# Refining a nanobody against a Sphingomonas transglutaminase-like protein

The starting design is a nanobody (VHH) modelled against a transglutaminase-like superfamily protein from an unclassified Sphingomonas. All structures and binding outcomes here are computed, not measured.

Target sequence, possibly a single domain: MRRATTALTMGPLRQALVIEAAASLLAARLRLRLQPFGRIMAGLGRFVPPTPVDAPLPVDLVRRRRIAQVRWAIEVAAPLMPFRAVCLQRSLAGRAMLARRGIDAILHFGGTVNAGAPDGEHAWLTADGIGVAGYPIDPATVEIGRIVPPGWP

Starting nanobody: DVQLVESGGGLVQAGGSLRVSCAASGRTLDIVAMGWFRQAPGKEREFVAAINVFFGVTYYADSVKGRFTISRDSAKNTVYLQMNSLKPEDTAVYYCAAKSGFLGLGSLIAGKVDYWGQGTQVTVSS

Folding the sequences together gives this model.
């Protein structure tokens, strides 16, 4: 009860979100195949070390709903793609969707420890402290760093 | 598609210093990590030092920590290994290593390397 039958029975607003997520996932995949990795990374923002963030952010309920809709749309669209949408592709798609809604997001990199150092095999995306893409995260994951928007403090 | 060329090896007396360089050319925008390995005669290749291209995080083998410093000139796609307080046991062929793709330093340190240089000899005399 998934795939085309489920997509055809959901309302038009949800269908539009899934189509946008599918298009964003495809765009991310094509970008990663067609452009050097370093160029893609340099265009995403400012590289910073991880910071501890424990305090909840004050949140606008409309903004929280938009974030949840983007997360949901990517979760629904990703298995429908004709390719395996990996964590970086999902995070880039989510980032693009949130940017179209005027919402800045943080792209995180990390991984499990191998030979005494974290690998960077995993990427995930947050907005306002809310997980958007790349979840669940292995509890053994050690964060290496983040990409924040260029104007962020 | 990535070529790594080491330089700066040579003969040095114990307690001395030497800097080796590795210039990367080709599809260098795909490189995410660079580092150095070494191989002494009759021994297996071992990790020495690594640096992450994007976040600048460095890692060192315990045997060289405090004596060696890895650094990178991003404009020249070149990594350097400054080797101070050299010992005869540091005598080896030093290989530049690079890893492309998404992942970070752990896999490079474990020896999962995409590109190797041809190596440069470092000899530390008593």
């Amino acid at each position: 009860m998934r795939r085309a039958t489920t997509a055809l029975t959901m309302g038009p607003l949800r269908q539009a979100l899934v189509i946008e997520a599918a298009a964003s996932l495809l765009a991310a995949r094509l970008r990663l195949r067609l452009q050097p990795f370093g160029r893609i990374m340099a265009g995403l923002g400012r590289f910073v070390p991880p910071t501890p963030v424990d305090a909840p952010l004050p949140v606008d309920l409309v903004r929280r709903r938009r974030i949840a809709q983007v997360r949901w749309a990517i979760e629904v669209a990703a298995p429908l793609m004709p390719f395996r949408a990996v964590c970086l592709q999902r995070s880039l798609a989510g980032r693009a969707m949130l940017a179209r809604r005027g919402i800045d997001a943080i792209l995180h990199f990390g991984g499990t420890v191998n030979a005494g150092a974290p690998d960077g095999e995993h990427a995930w995306l947050t907005a306002d402290g809310i997980g958007v893409a790349g979840y669940p995260i292995d509890p053994a994951t050690v964060e290496i760093g983040r990409i924040v928007p260029p104007g962020w403090p | 598609d990535v070529q790594l060329v080491e330089s700066g090896g040579g003969l040095v007396q114990a307690g001395g210093s030497l800097r080796v360089s590795c210039a990367a050319s080709g599809r260098t925008l795909d490189i995410v990590a660079m580092g150095w390995f070494r191989q002494a005669p009759g021994k297996e290749r071992e990790f020495v030092a690594a640096i992450n291209v994007f976040f600048g995080v460095t890692y060192y083998a315990d045997s060289v920590k405090g004596r060696f410093t890895i650094s990178r000139d991003s404009a020249k796609n070149t990594v350097y290994l400054q080797m101070n307080s050299l010992k005869p046991e540091d005598t080896a062929v030093y290989y530049c290593a690079a890893k492309s793709g998404f992942l970070g330093l752990g896999s490079l340190i474990a020896g999962k390397v995409d590109y190797w240089g041809q190596g440069t000899q470092v000899t530390v005399s008593s």

Residues are numbered sequentially along each chain, without an antibody numbering scheme. The binder's CDR1 lies against target Pro36, Phe37 and Gly38. In CDR2, Phe54 and Phe55 cover a largely hydrophobic surface that includes target Met41, Phe47, Phe109 and Ile144. CDR3 follows the target from Ala115 to Glu121, hydrogen bonding to Asp119. Every substitution below is in the binder.

## 1. D30N

Asp30, in CDR1, only grazes target Pro36 and Phe37. Here is what D30N does to this binder: it leaves predicted affinity about the same. Asn30 hydrogen bonds to the backbone of target Phe37, perhaps merely replacing a bond to water. The starting design remains the running best.

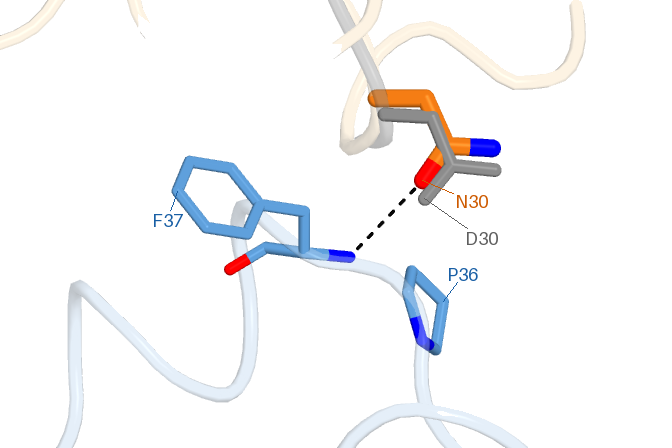
D30N beside target Pro36 and Phe37, with the old side chain gray, the new one orange and target residues blue. Each close-up shows one of several predicted models, with close polar atoms joined by dashes; a bond that most other predictions lack is treated as absent in the text.

## 2. D30W/F102D/L103N

Alongside Asp30, this mutant changes CDR3's Phe102 and Leu103, which rest against target Glu121 and Gly120, respectively. It is predicted to bind far less tightly than the running best. No reliable pose emerges. Putting aspartate near the acidic Glu121 may contribute, as may the bulk of Trp30.

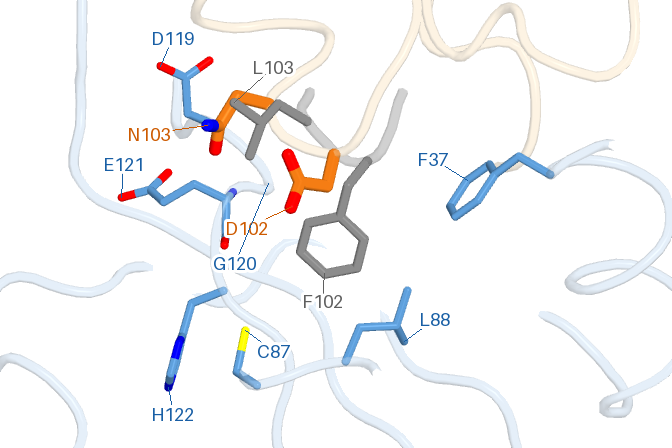
F102D and L103N laid onto the earlier pose, near target Phe37, Leu88, Gly120 and Glu121.

## 3. L105H/G106K

In CDR3, Leu105 brushes target Ala117, Pro118 and Asp119, while Gly106's backbone hydrogen bonds to Asp119. Applied to the running best, L105H/G106K strongly disfavors modelled binding. The nanobody cannot be placed with confidence; possibly the loop needs glycine's small size or flexibility here.

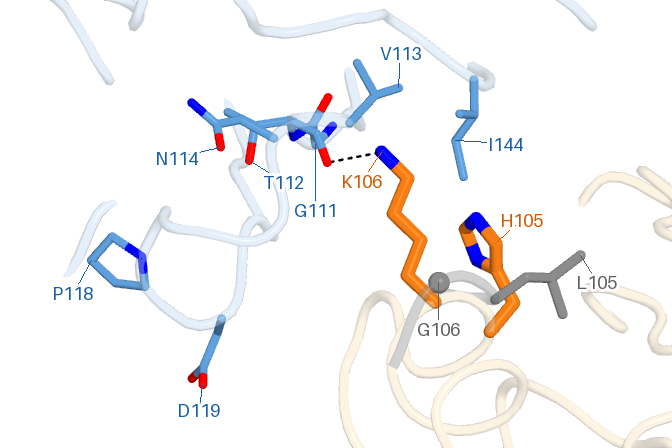
L105H and G106K near target Val113, Pro118 and Asp119.

## 4. L103I/I109V

CDR3's Leu103 contacts target Gly120, and its Ile109 contacts target Ala115. These substitutions leave predicted affinity essentially unchanged. Ile103 additionally reaches target Phe109, and Val109 reaches target Ala117. Swapping similar hydrophobic side chains apparently changes little, and neither is kept.

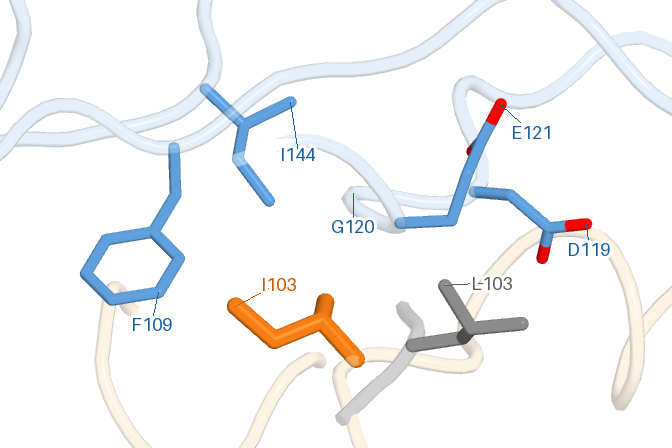
L103I near target Phe109, Gly120 and Glu121.

## 5. L105D/S107E/A110P

In CDR3, Leu105 skims target Ala117 to Asp119, Ser107 hydrogen bonds to Asp119, and Ala110 grazes target Asn114 and Ala115. The mutant is expected to bind more tightly, and becomes the running best.

The pose shifts. Asp105 forms salt bridges with target Arg29 and Arg33, while Glu107 lightly touches target Arg84 and Val86, and Pro110 sits by target Asp119 and Gly120. The binder's framework Phe47 now meets target Gly116 to Pro118, although Gly106 loses its hydrogen bond. Acids facing an arginine-rich patch plausibly explain the gain, but no substitution is tested alone.

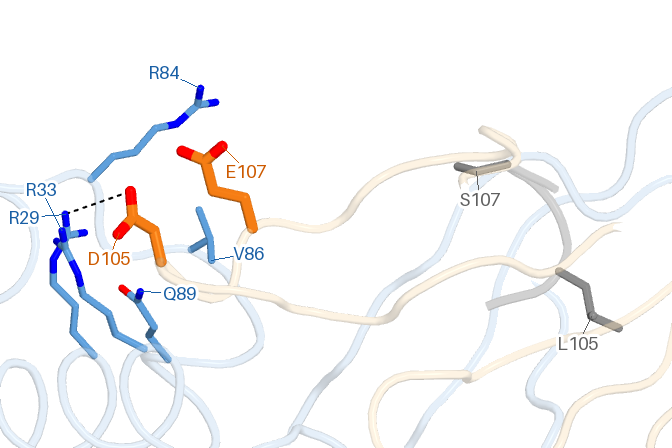
L105D and S107E near target Arg29, Arg33 and Arg84, with the old binder laid onto the new pose.

## 6. F55Y/Y59I/G104R

CDR2's Phe55 nestles among target Phe47, Phe109 and Ile144 to Arg146, and Tyr59 now contacts target Val113 and Pro118. CDR3's Gly104 lies by target Arg29 and Leu32. Together, the substitutions strongly disfavor predicted binding. With no dependable pose, a buried Tyr55 hydroxyl and repulsion between Arg104 and target Arg29 are only candidate causes.

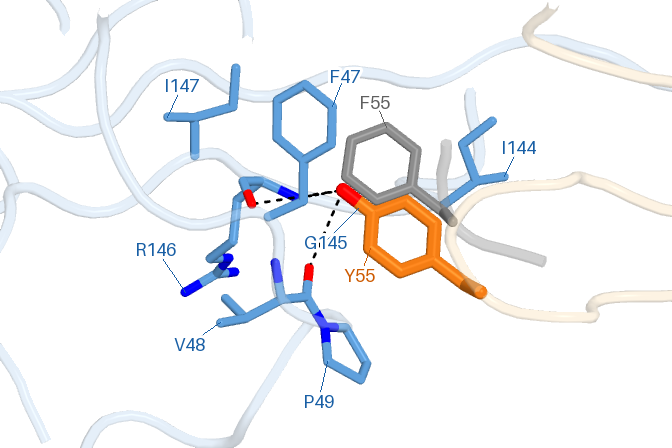
F55Y near target Phe47, Ile144 and Arg146.

## 7. L108P

Leu108, in CDR3, leans on target Glu121 and His122. L108P raises predicted affinity and is carried forward. Pro108 only lightly touches target Cys87 and Glu121, so contacts do not explain the gain. Proline restricts the backbone and may hold the loop in its bound shape.

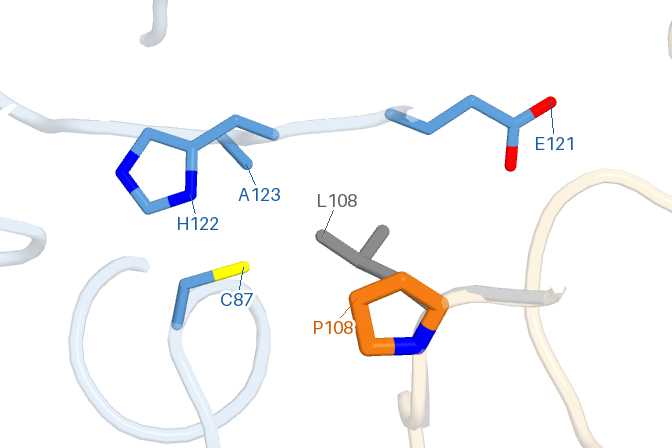
L108P near target Cys87, Glu121 and His122.

## 8. G111H

CDR3's Gly111 shares a backbone hydrogen bond with target Asp119. The G111H complex is modelled as about as tight as the running best. His111 loses that bond and just grazes target Pro118, suggesting the bond is dispensable. Glycine stays.

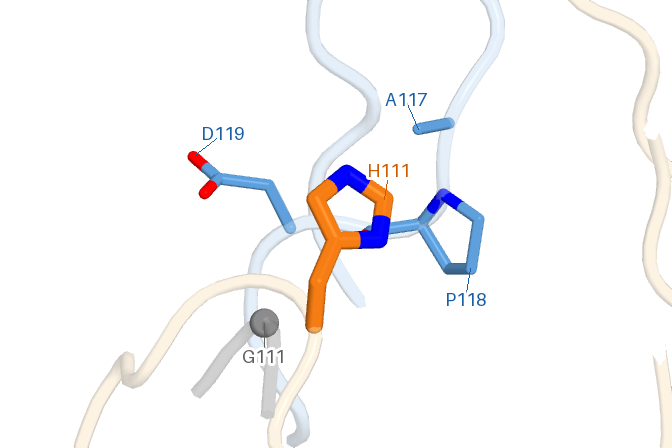
G111H beside target Ala117, Pro118 and Asp119.

## 9. L29Y/F55Y/G104T

CDR1's Leu29 contacts target Pro36 and shares a backbone hydrogen bond with Gly38. Phe55 occupies its hydrophobic site, and Gly104 now bonds to the backbone of target Arg33. Applied to the running best, these substitutions heavily disfavor computed binding. Again no convincing pose appears. Both F55Y mutants also replace Gly104, so either position could be responsible.

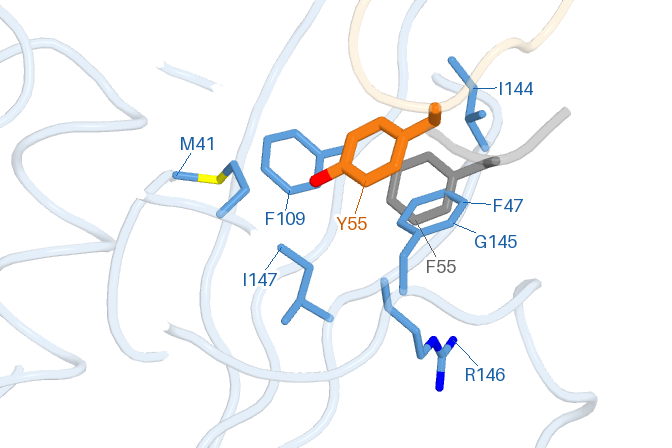
F55Y among target Met41, Phe47, Phe109 and Ile144.

## 10. V32Y/K99R

CDR1's Val32 touches target Phe37, and CDR3's Lys99 forms a salt bridge with target Glu121. V32Y/K99R raises predicted affinity, giving a new running best.

Tyr32 keeps the Phe37 contact and extends to target Phe109 and Glu121. Arg99 retains the salt bridge and also lies against Glu121. Elsewhere, binder Leu29, Asn52 and Phe102 gain contacts with target Gly38, Ile144 and Ala123, respectively. The larger side chains probably fill spare room, though their contributions cannot be separated.

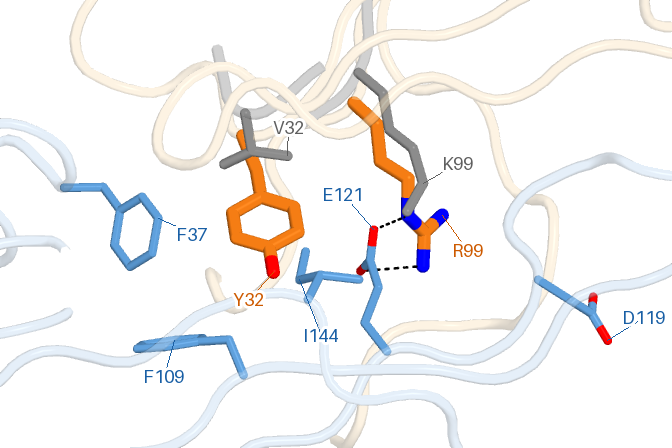
V32Y and K99R near target Phe37, Phe109 and Glu121.

## 11. D30S

Asp30 still sits loosely beside target Pro36 and Phe37. The D30S mutant is predicted to bind less tightly than the running best. Ser30 makes no lasting contact, binder Leu29 loses its packing against target Gly38, and Glu107 loses a hydrogen bond to the backbone of target Cys87. Since asparagine was tolerated earlier, aspartate's size and shape may matter more than its charge.

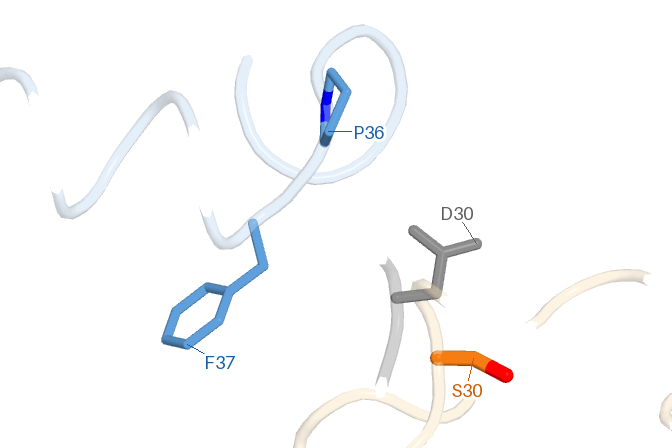
D30S beside target Pro36 and Phe37.

## 12. L29F/N52D

Leu29 fits against target Pro36 and Gly38, and CDR2's Asn52 against target Ile144. This pair strongly disfavors modelled binding. Phe29 keeps the backbone hydrogen bond but loses the packing, Asp52 hardly reaches Ile144, and several contacts elsewhere disappear. A ring may fit poorly at position 29, or a charge may be costly beside isoleucine.

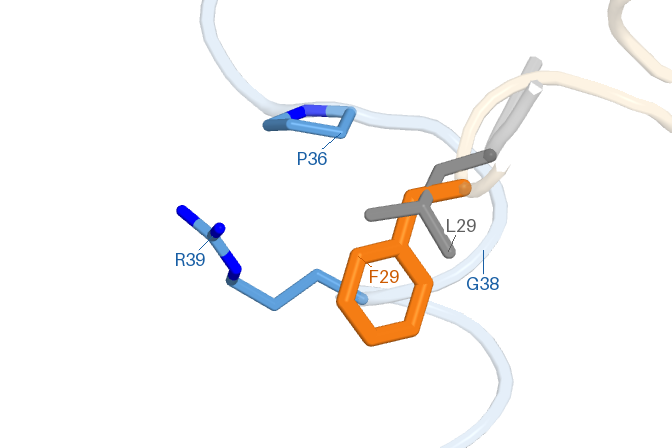
L29F near target Pro36, Gly38 and Arg39.

## 13. N52M/F55Q/V57I

CDR2's Asn52, Phe55 and Val57 all contact target Ile144, with Phe55 also reaching target Phe47 and Phe109. Changing them together sharply lowers predicted affinity. No trustworthy pose results. Glutamine, like tyrosine earlier, may put a polar group into a greasy site, although the other substitutions could contribute.

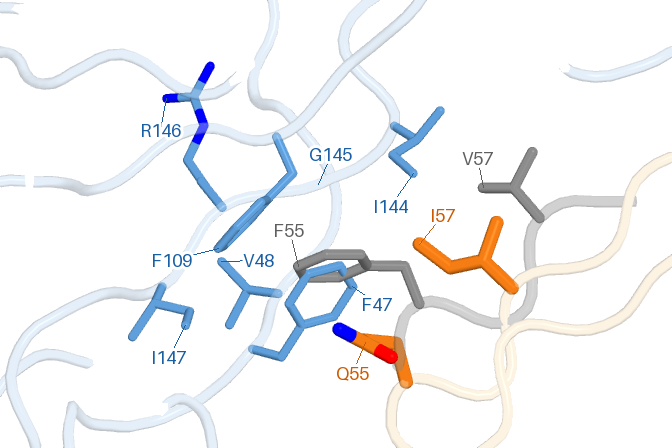
F55Q and V57I near target Phe47, Phe109 and Ile144.

## 14. F102V

By now, Phe102 sits among target Phe37, Cys87, Leu88, Phe109 and Glu121 to Ala123. The F102V complex is expected to be less tight than the running best. Val102 only skims target Leu32, Phe37 and Leu88, and neighboring Leu103 loses its contact with Phe37. Valine is probably too small to fill this pocket.

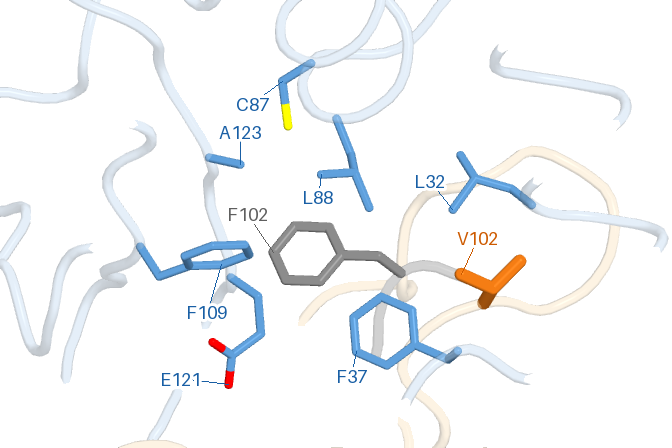
F102V among target Phe37, Leu88, Phe109 and Ala123.

## 15. V57G/L103G

Val57 rests on target Ile144, and Leu103 on target Phe37. Applied to the running best, V57G/L103G disfavors predicted binding. Neither glycine holds a contact, and binder Phe102 and Glu107 lose their links to target Cys87. New contacts with target Met41 and Gln89 apparently cannot offset the lost hydrophobic surface or looser loops.

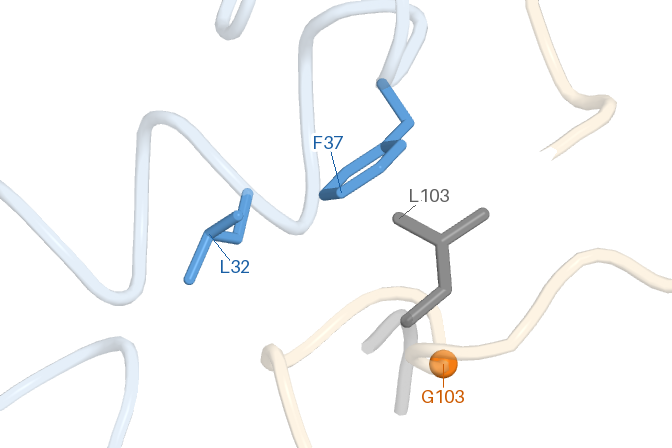
L103G near target Leu32 and Phe37.

## 16. F54I/S100E/D105I

Phe54 covers target Phe37, Gly38, Met41 and Phe47. In CDR3, Ser100 has no stable contact, and Asp105 pairs with target Arg29 and Arg33. These substitutions greatly lower predicted affinity.

Ile54 reaches only Phe37 and Gly38, and Glu100 finds no partner. Ile105 lies elsewhere, against target Gly110, Glu121 and Ile144. Losing both aromatic coverage and the salt bridges likely underlies the drop.

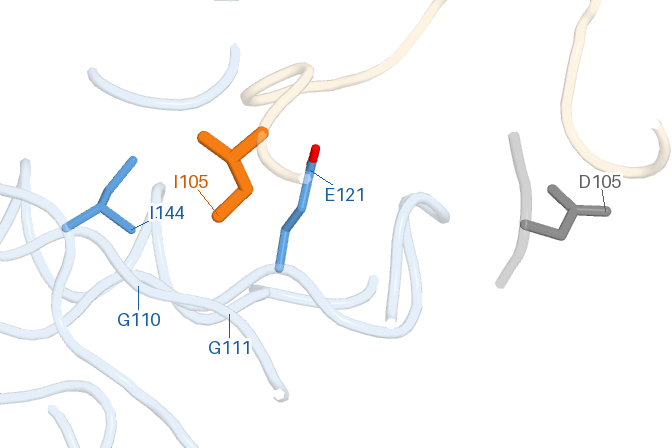
D105I near target Gly110, Glu121 and Ile144, with the old binder laid onto the new pose.

## The resulting design

The overall best is mutant 10, which carries V32Y/K99R/L105D/S107E/L108P/A110P. It is predicted to bind far better than the starting design, with a confidently modelled interface.

Final nanobody: DVQLVESGGGLVQAGGSLRVSCAASGRTLDIYAMGWFRQAPGKEREFVAAINVFFGVTYYADSVKGRFTISRDSAKNTVYLQMNSLKPEDTAVYYCAARSGFLGDGEPIPGKVDYWGQGTQVTVSS

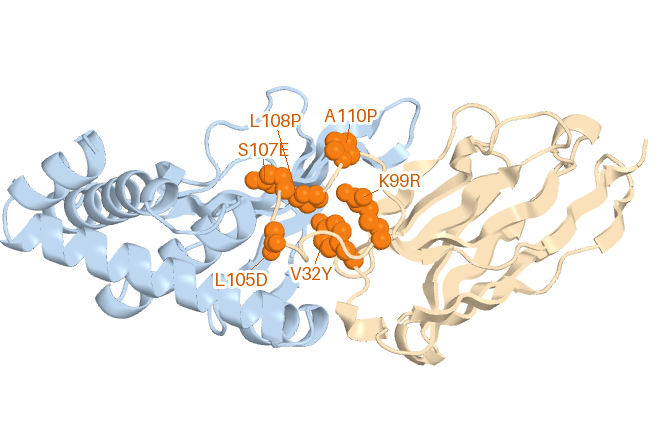
The final complex, with the target pale blue, the binder pale orange and side chains that differ from the start as orange spheres.

## What this target wants

The predictions favor aromatic side chains over the target's hydrophobic surface around Phe37, Phe47, Phe109 and Ile144. Binder Tyr32, Phe54, Phe55 and Phe102 supply them, flanked by aliphatic Leu29, Val57 and Leu103. The evidence is clearest for Phe102, the only one of these changed alone.

They also favor complementary charges: an acid at binder position 105 facing target Arg29 and Arg33, and a base at 99 facing target Glu121. In CDR3, proline at 108 helps by itself, while Glu107 and Pro110 belong to a favorable combination.

The predictions argue against shrinking Phe102 or putting serine at position 30. Less certainly, because these changes came in groups, they discourage polar groups at 55, aromatics at 29, replacing Gly104 or Gly106, removing the acid at 105, and trimming the hydrophobic side chains at 54, 57 and 103.